Design review of an antibody Fv against RlpA

The target is the probable endolytic peptidoglycan transglycosylase RlpA from a Marinimicrobia bacterium, or possibly one domain of it. The site is mostly loops, with some strand residues, and mixes aromatic side chains with charged groups and accessible backbone.

Target sequence: MVYKGISSYYGPKFHGKLTANGEIFDMYGVTAAHKEFPFNTVTRVTNENNGKSLIIRINDRGPYVGDRILDCSFGAAKKLGFVSEGTAPVKIEILEWGDGEYMHHD

Starting Fv: VH: EVQLVESGGGLVQPGGSLRLSCAASGFTIGDYSMNWVRQAPGKGLEWVSYIFAGSGVTYYADSVKGRFTISRDNAKNSLYLQMNSLRAEDTAVYYCARNPFDFVTMTMNYDSGYWGQGTLVTVSS VL: DIVMTQSPLSLPVTPGEPASISCRSSQSLETLSGDSVLDWYLQKPGQSPQLLIYLASNRASGVPDRFSGSGSGTDFTLKISRVEAEDVGVYYCMQHLRLYTFGQGTRLEIK

Co-folded model of the target and the binder:
Amino acid sequence: MVYKGISSYYGPKFHGKLTANGEIFDMYGVTAAHKEFPFNTVTRVTNENNGKSLIIRINDRGPYVGDRILDCSFGAAKKLGFVSEGTAPVKIEILEWGDGEYMHHD
Amino acid sequence: EVQLVESGGGLVQPGGSLRLSCAASGFTIGDYSMNWVRQAPGKGLEWVSYIFAGSGVTYYADSVKGRFTISRDNAKNSLYLQMNSLRAEDTAVYYCARNPFDFVTMTMNYDSGYWGQGTLVTVSS
Amino acid sequence: DIVMTQSPLSLPVTPGEPASISCRSSQSLETLSGDSVLDWYLQKPGQSPQLLIYLASNRASGVPDRFSGSGSGTDFTLKISRVEAEDVGVYYCMQHLRLYTFGQGTRLEIK
């Protein structure tokens, strides 16, 4: 399964806050938000402007507003080479659908 | 026109089984994640189960886990809920509902947060 | 698990007057992308639920301007600026950040 669209990234103000699946967000890590993909889905994301690729795990939800399909960590955006642009056209390849488990807190 | 029509409800004894069906028309059921939601008589809405559009990953409410199985048949454009080991507290109207995210367009479709009309399941001796 | 709590549970209103319904969640419903993952549904008598408001504040297609949603974090409000007879029914908030949880419902009635 392959998907295409626009990715953005989170700013640093969210570092240390909880993601939708209950993880502590590490802005230097390699994670992303998607509207619907099961949590812990493993993807290969390619920046179509420069051809750089990265394996990214889904641990958050959104972005729901606008046309973006992915909102990744700053660390992921840096490795994909689009921090200065703020957004990039991406290709998302599903390597493994997540099991859909939420972080258990009890 | 988008439509969801549930069927298969009825009267069943505790410990029995039923299979609910939800026929979809006006859209391709495999392009959306799907839900079952129930409502006991005189009570509020309770989410029951969800099936993911892509791989068919499933989720269940704790109250039904291990007893109910959600499935879909893309060739028949239909969603199912197999209900086993039924209990009196499972008595409810069961709705199927379409998740707003469209996997073809990768966008949210809030024009049509559609629910079926529901089918009544009564579990009583 | 995220618990959703509505108040009031019963809301008698005189036609033409405003109504306000509160919904609170046991955890924040905000995503890091800045979305509030909270929807409002209306179930009119004898009907299935229908979407009114999505993502806290956006009206679904065909929903009159007198309906508005607001709030963020754990506190959300649905307002009806002037209640009409057709607004009678049970209003539910629902979170979909982690699976789905409905509030208990608020029954709006014309007095």

All structures and changes in binding described here are computational predictions, not experimental observations. Numbering runs sequentially along each chain and follows no antibody scheme. Each variant is built on and compared with the incumbent, the best design so far.

The first variant is heavy-chain Y59→I + N99→R. Y59, in CDR-H2, lies against target G100 and hydrogen-bonds to its backbone, while N99, in CDR-H3, hydrogen-bonds to target E36. The pair is predicted to bind better and becomes the incumbent. Arginine forms a salt bridge with E36, while isoleucine only grazes target D99. The charge pairing plausibly outweighs the lost backbone bond, though neither edit is tested alone.

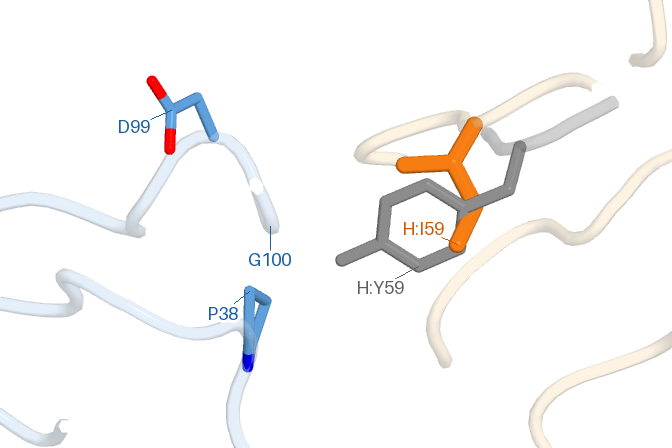
Heavy-chain Y59→I near target P38, D99 and G100, with the old side chain gray, the new one orange and target residues blue. Dashes in these pictures mark polar contacts in a single prediction; the text goes by what most predictions agree on, which may be fewer bonds.

Next comes heavy-chain F52→I + light-chain L55→Y, at CDR-H2 and CDR-L2 positions that rest on target P38 and Y64, respectively. This variant underperforms in silico and is dropped. Both replacements keep those partners, but heavy-chain Y50 loses its hydrogen bond to target E36 and heavy-chain M108 leaves Y64. The altered shapes may unsettle their neighbors.

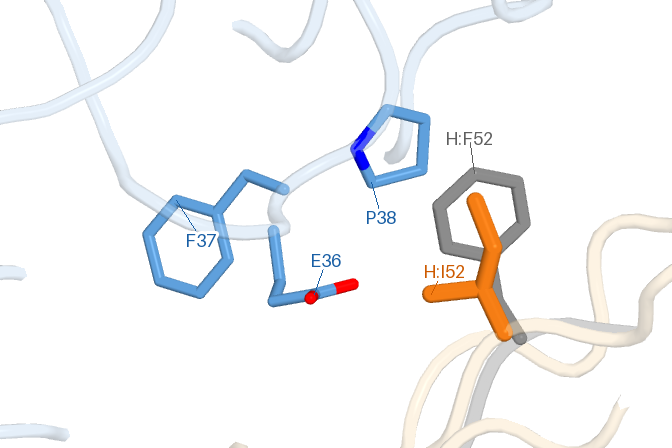
Heavy-chain F52→I beside target E36, F37 and P38.

Heavy-chain V57→I + light-chain R98→A changes a CDR-H2 valine that skims target W97 and G98, and a CDR-L3 arginine that hydrogen-bonds to the backbone of target T19 and A20. The combination is predicted to be harmful and is not kept. Isoleucine reaches target D99, but alanine retains only the contact with target Y102. Losing the arginine's backbone bonds is the likelier cost.

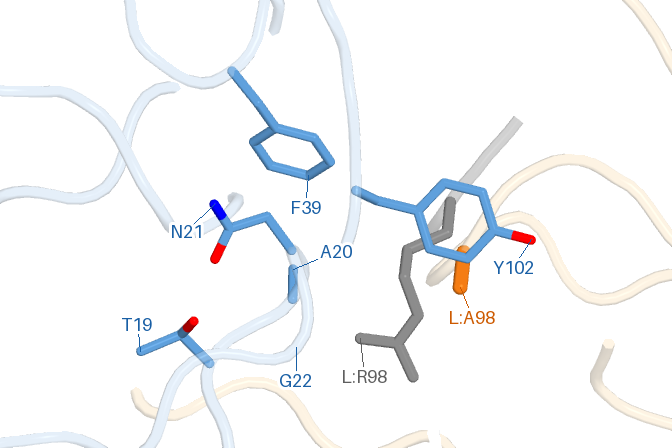
Light-chain R98→A with target T19, A20, N21 and Y102.

Light-chain L99→G removes a CDR-L3 side chain that leans on target Y102. The edit is predicted to strengthen binding and is carried forward. Glycine hardly meets Y102, and light-chain D1 trades its hydrogen bond with that residue for one from its own backbone to target D106. Less bulk may let the target's C-terminal tail settle differently.

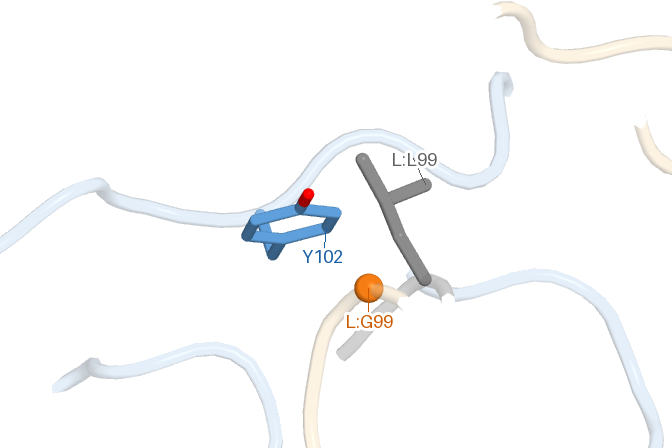
Light-chain L99→G next to target Y102.

In light-chain T31→N + L97→V, the CDR-L1 threonine starts against target R61 and the CDR-L3 leucine against target A20. The variant is predicted to bind far worse, so the incumbent stays. Asparagine hydrogen-bonds to the R61 backbone, but the shorter valine scarcely reaches A20. Light-chain L32 and R98 also lose hydrogen bonds to target D60 and A20, respectively, suggesting that both loops sit less well.

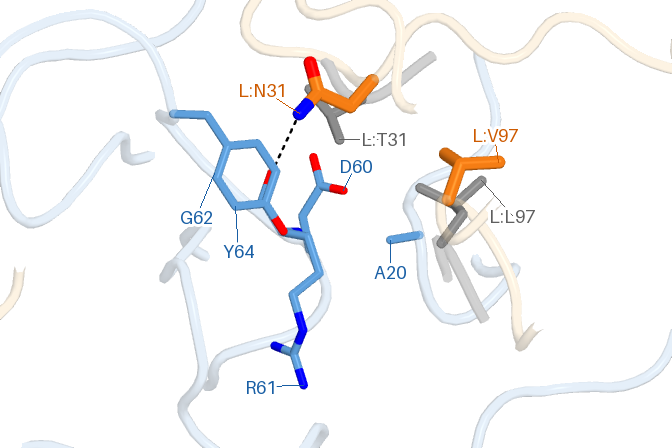
Light-chain T31→N + L97→V with target A20, D60 and R61.

Heavy-chain F101→Y + F103→L + M106→Q reworks CDR-H3. F101 covers target H34, K35 and E36, F103 meets target E36 and F37, and M106 lies among target Y3, H34, F37 and I69. The trio outperforms the incumbent in silico and replaces it. Tyrosine preserves the ring's contacts, leucine settles against target Y3 and F37, and glutamine touches Y3 while hydrogen-bonding to the backbone of target K4. That added polar anchor may help, but the credit belongs to the set.

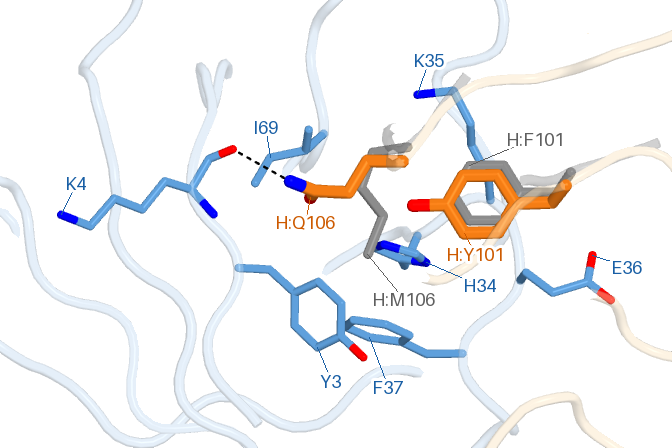
Heavy-chain F101→Y + M106→Q among target Y3, K4, H34, K35 and E36.

Heavy-chain S55→G trims a CDR-H2 serine that only brushes target W97. It is predicted to be harmless, with no gain, and serine stays. Glycine makes no lasting target contact, so this side chain probably contributes little.

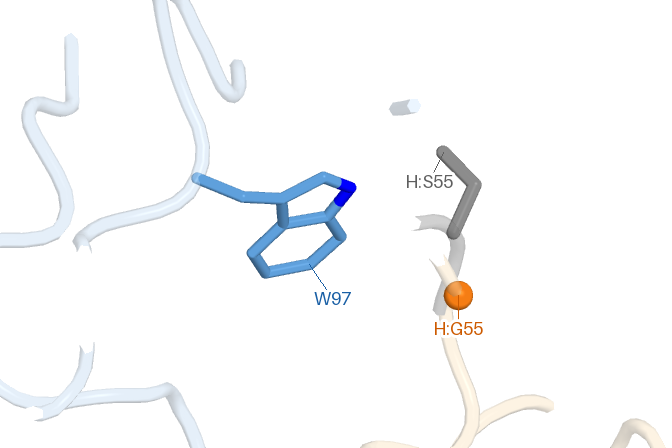
Heavy-chain S55→G near target W97.

Light-chain D35→Y + G99→V replaces a CDR-L1 aspartate that touches target Y64 and hydrogen-bonds to its backbone, along with the glycine at the edge of target Y102. The pair is predicted to weaken binding and is set aside. Tyrosine contacts target Y64 and V65 without the hydrogen bond, and valine finds no stable partner. Either edit could be responsible, although a cost from valine would fit the earlier preference for glycine over leucine.

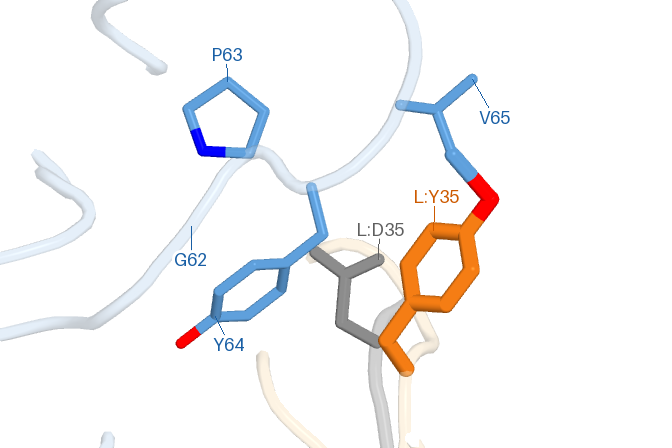
Light-chain D35→Y beside target P63, Y64 and V65.

Light-chain D35→I alone puts a hydrocarbon in place of that same partner of target Y64. It is predicted to be tolerated, leaving the incumbent unchanged. Isoleucine stays against Y64 but cannot bond to its backbone, and light-chain S33 loses its contacts with target P63 and D71. The aspartate's hydrogen bond thus appears dispensable, though a new contact between light-chain L32 and target K17 may compensate.

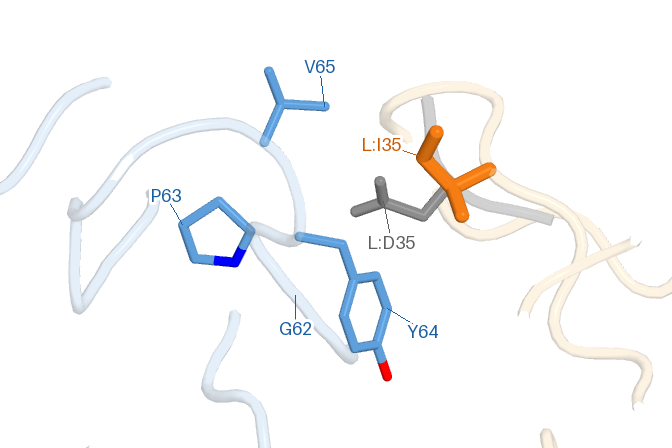
Light-chain D35→I beside target P63, Y64 and V65.

Light-chain D35→E keeps the charge beside target Y64 and lengthens the side chain. Predicted binding is about the same, and aspartate remains. Glutamate lies along target P63, Y64 and V65 and hydrogen-bonds to the backbone of the latter two. The richer contacts do not explain the flat result.

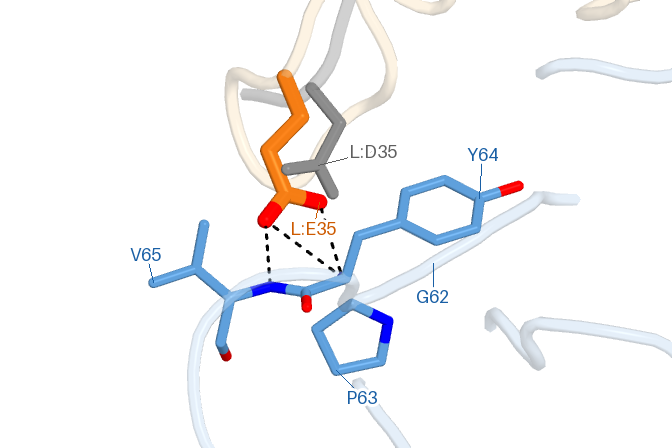
Light-chain D35→E beside target P63, Y64 and V65.

Heavy-chain Y101→S takes away the ring spanning target H34, K35 and E36. This edit is predicted to be damaging and is discarded. Serine reaches only E36, and heavy-chain Q106 loses its bond to target K4. A broad side chain seems necessary to cover this target loop, and may also brace CDR-H3.

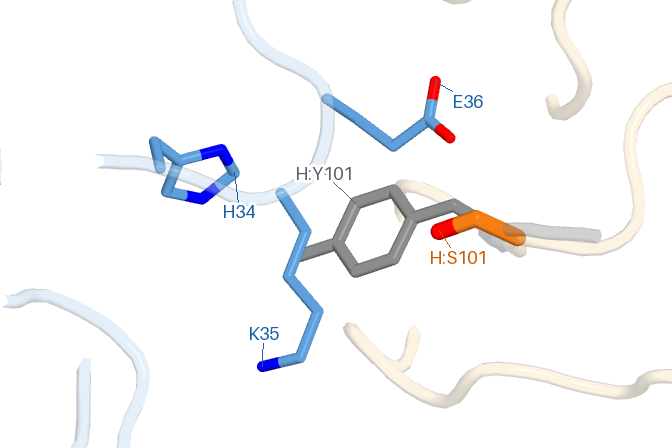
Heavy-chain Y101→S against target H34, K35 and E36.

Heavy-chain V57→I + light-chain T31→D + L97→D alters three loops. V57 now rests on target P38 and D99, T31 on target R61, and L97 on target A20. The variant underperforms by a wide margin in silico and is dropped. Isoleucine keeps the valine's partners, but light-chain D31 shifts to target Y64 and light-chain D97 makes only glancing contact with A20 and R61. Light-chain hydrogen bonds to target H104, H105 and D106 also vanish. The aspartates are the likelier cause, since neither gains a salt bridge to repay the cost of shedding water.

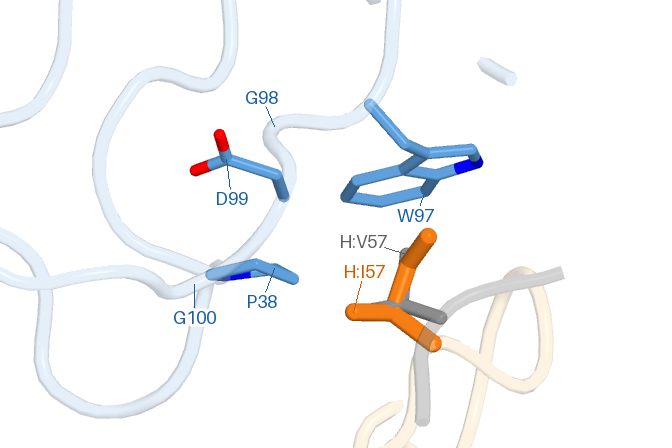
Heavy-chain V57→I with target P38, W97 and D99.

Heavy-chain V57→S + light-chain L32→A + S33→D revisits that valine and changes two CDR-L1 residues. L32 nestles among target Y10, F14, F25 and D60, while S33 touches target P63 and hydrogen-bonds to target D71. The result is predicted to bind worse and is not adopted. Aspartate gains a salt bridge with target R68 and a bond to the target Y64 backbone, but alanine reaches only Y10 and F14, and serine gives up target P38. Lost hydrophobic contact probably outweighs the polar gains.

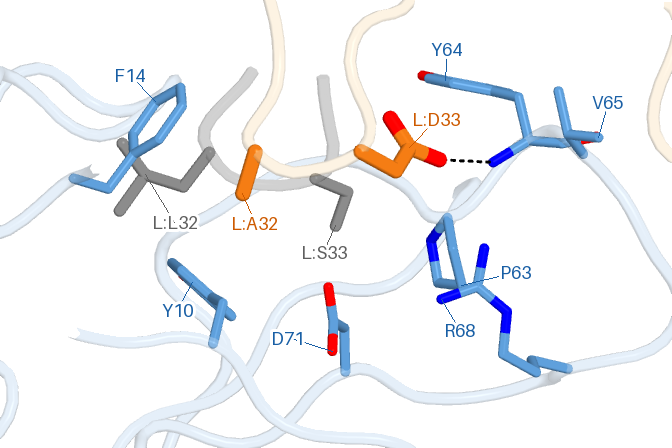
Light-chain L32→A + S33→D with target Y10, F14, Y64, R68 and D71.

In heavy-chain Y101→V + light-chain S33→R + L55→F, the outgoing tyrosine covers target H34 through E36, the serine meets target P63 and D71, and the leucine touches target Y64. Together the edits are predicted to be very harmful, and the incumbent stands. Valine loses H34, while phenylalanine keeps Y64. Arginine forms a salt bridge with D71 but comes close to the positive charge of target R68. Repulsion there may compound the loss of the tyrosine ring.

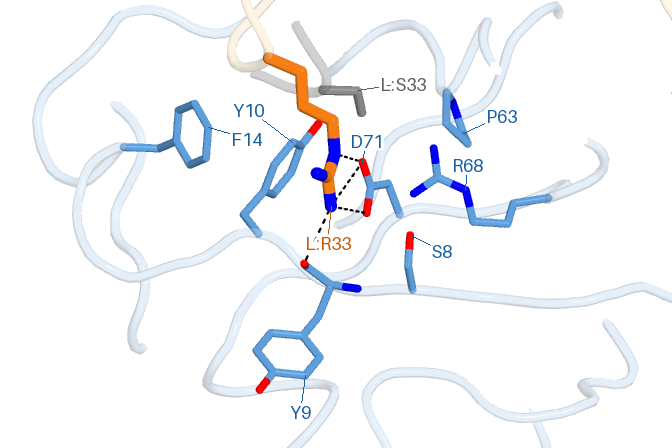
Light-chain S33→R among target Y9, Y10, R68 and D71.

Light-chain V37→L enlarges a CDR-L1 residue in faint contact with target Y64. The change is predicted to be neutral and is not carried forward. Leucine meets both target R61 and Y64, suggesting that there is room here but little reward for filling it.

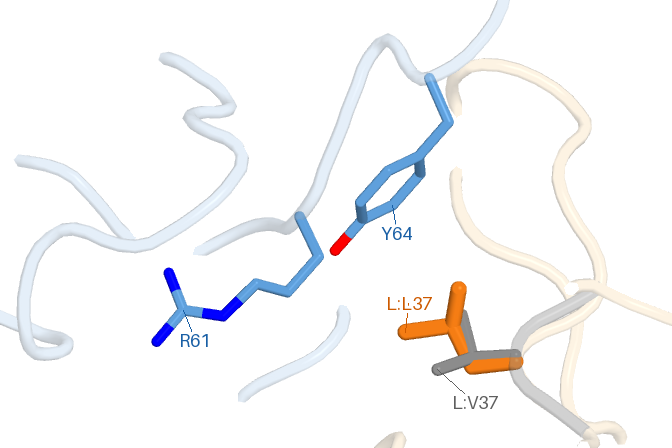
Light-chain V37→L near target R61 and Y64.

Heavy-chain F52→M substitutes a flexible chain for the ring that now lies across target E36, F37, P38 and W97. It is predicted to weaken binding, so phenylalanine stays. Methionine holds the first three contacts but loses W97. A flat, rigid ring probably fits this surface better, consistent with the earlier variant carrying isoleucine here.

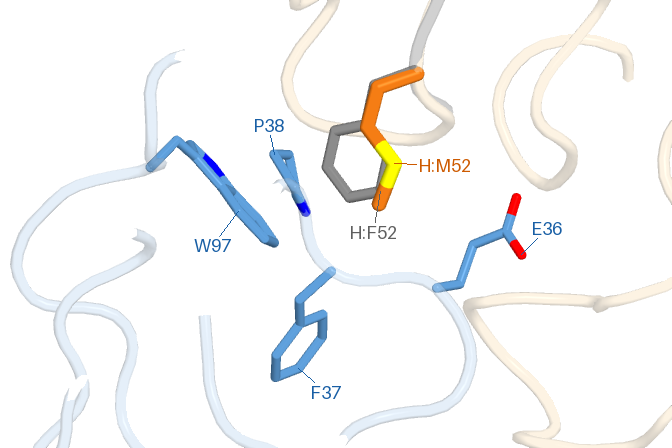
Heavy-chain F52→M with target E36, F37, P38 and W97.

The best design overall carries heavy-chain Y59→I + N99→R + F101→Y + F103→L + M106→Q and light-chain L99→G. It is predicted to bind far better than the starting Fv, and its interface is modelled with confidence.

Final Fv: VH: EVQLVESGGGLVQPGGSLRLSCAASGFTIGDYSMNWVRQAPGKGLEWVSYIFAGSGVTIYADSVKGRFTISRDNAKNSLYLQMNSLRAEDTAVYYCARRPYDLVTQTMNYDSGYWGQGTLVTVSS VL: DIVMTQSPLSLPVTPGEPASISCRSSQSLETLSGDSVLDWYLQKPGQSPQLLIYLASNRASGVPDRFSGSGSGTDFTLKISRVEAEDVGVYYCMQHLRGYTFGQGTRLEIK

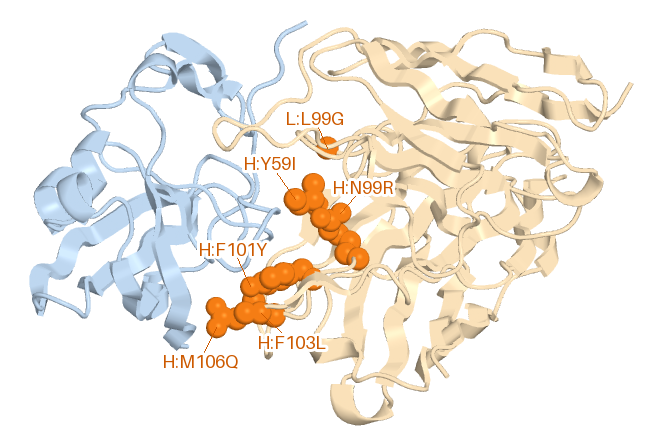
The final complex, with the target pale blue, the binder pale orange and side chains that differ from the start as orange spheres.

The predictions favor a heavy chain that surrounds target E36 with polar partners: hydrogen bonds from S33 and Y50 and a salt bridge from R99. Aromatic rings at heavy-chain 52 and 101 cover the surrounding loop, and single edits support the value of both. Heavy-chain L103 and Q106 suit the patch around target Y3, although they, like R99, are supported only in combination.

On the light chain, the predictions favor leucine at 32 against the target's aromatic cluster, a small polar residue at 33, threonine at 31 beside target R61, leucine at 97 and arginine at 98 around target A20, and glycine at 99. Only the glycine is isolated by a single edit. Heavy-chain 55 and light-chain 35 and 37 accept some substitution without predicted gain. The changes to avoid are removing the rings at heavy-chain 52 and 101, shortening the light-chain anchors at 32, 97 and 98, altering light-chain 31 and 97 together, and placing a positive charge near target R68.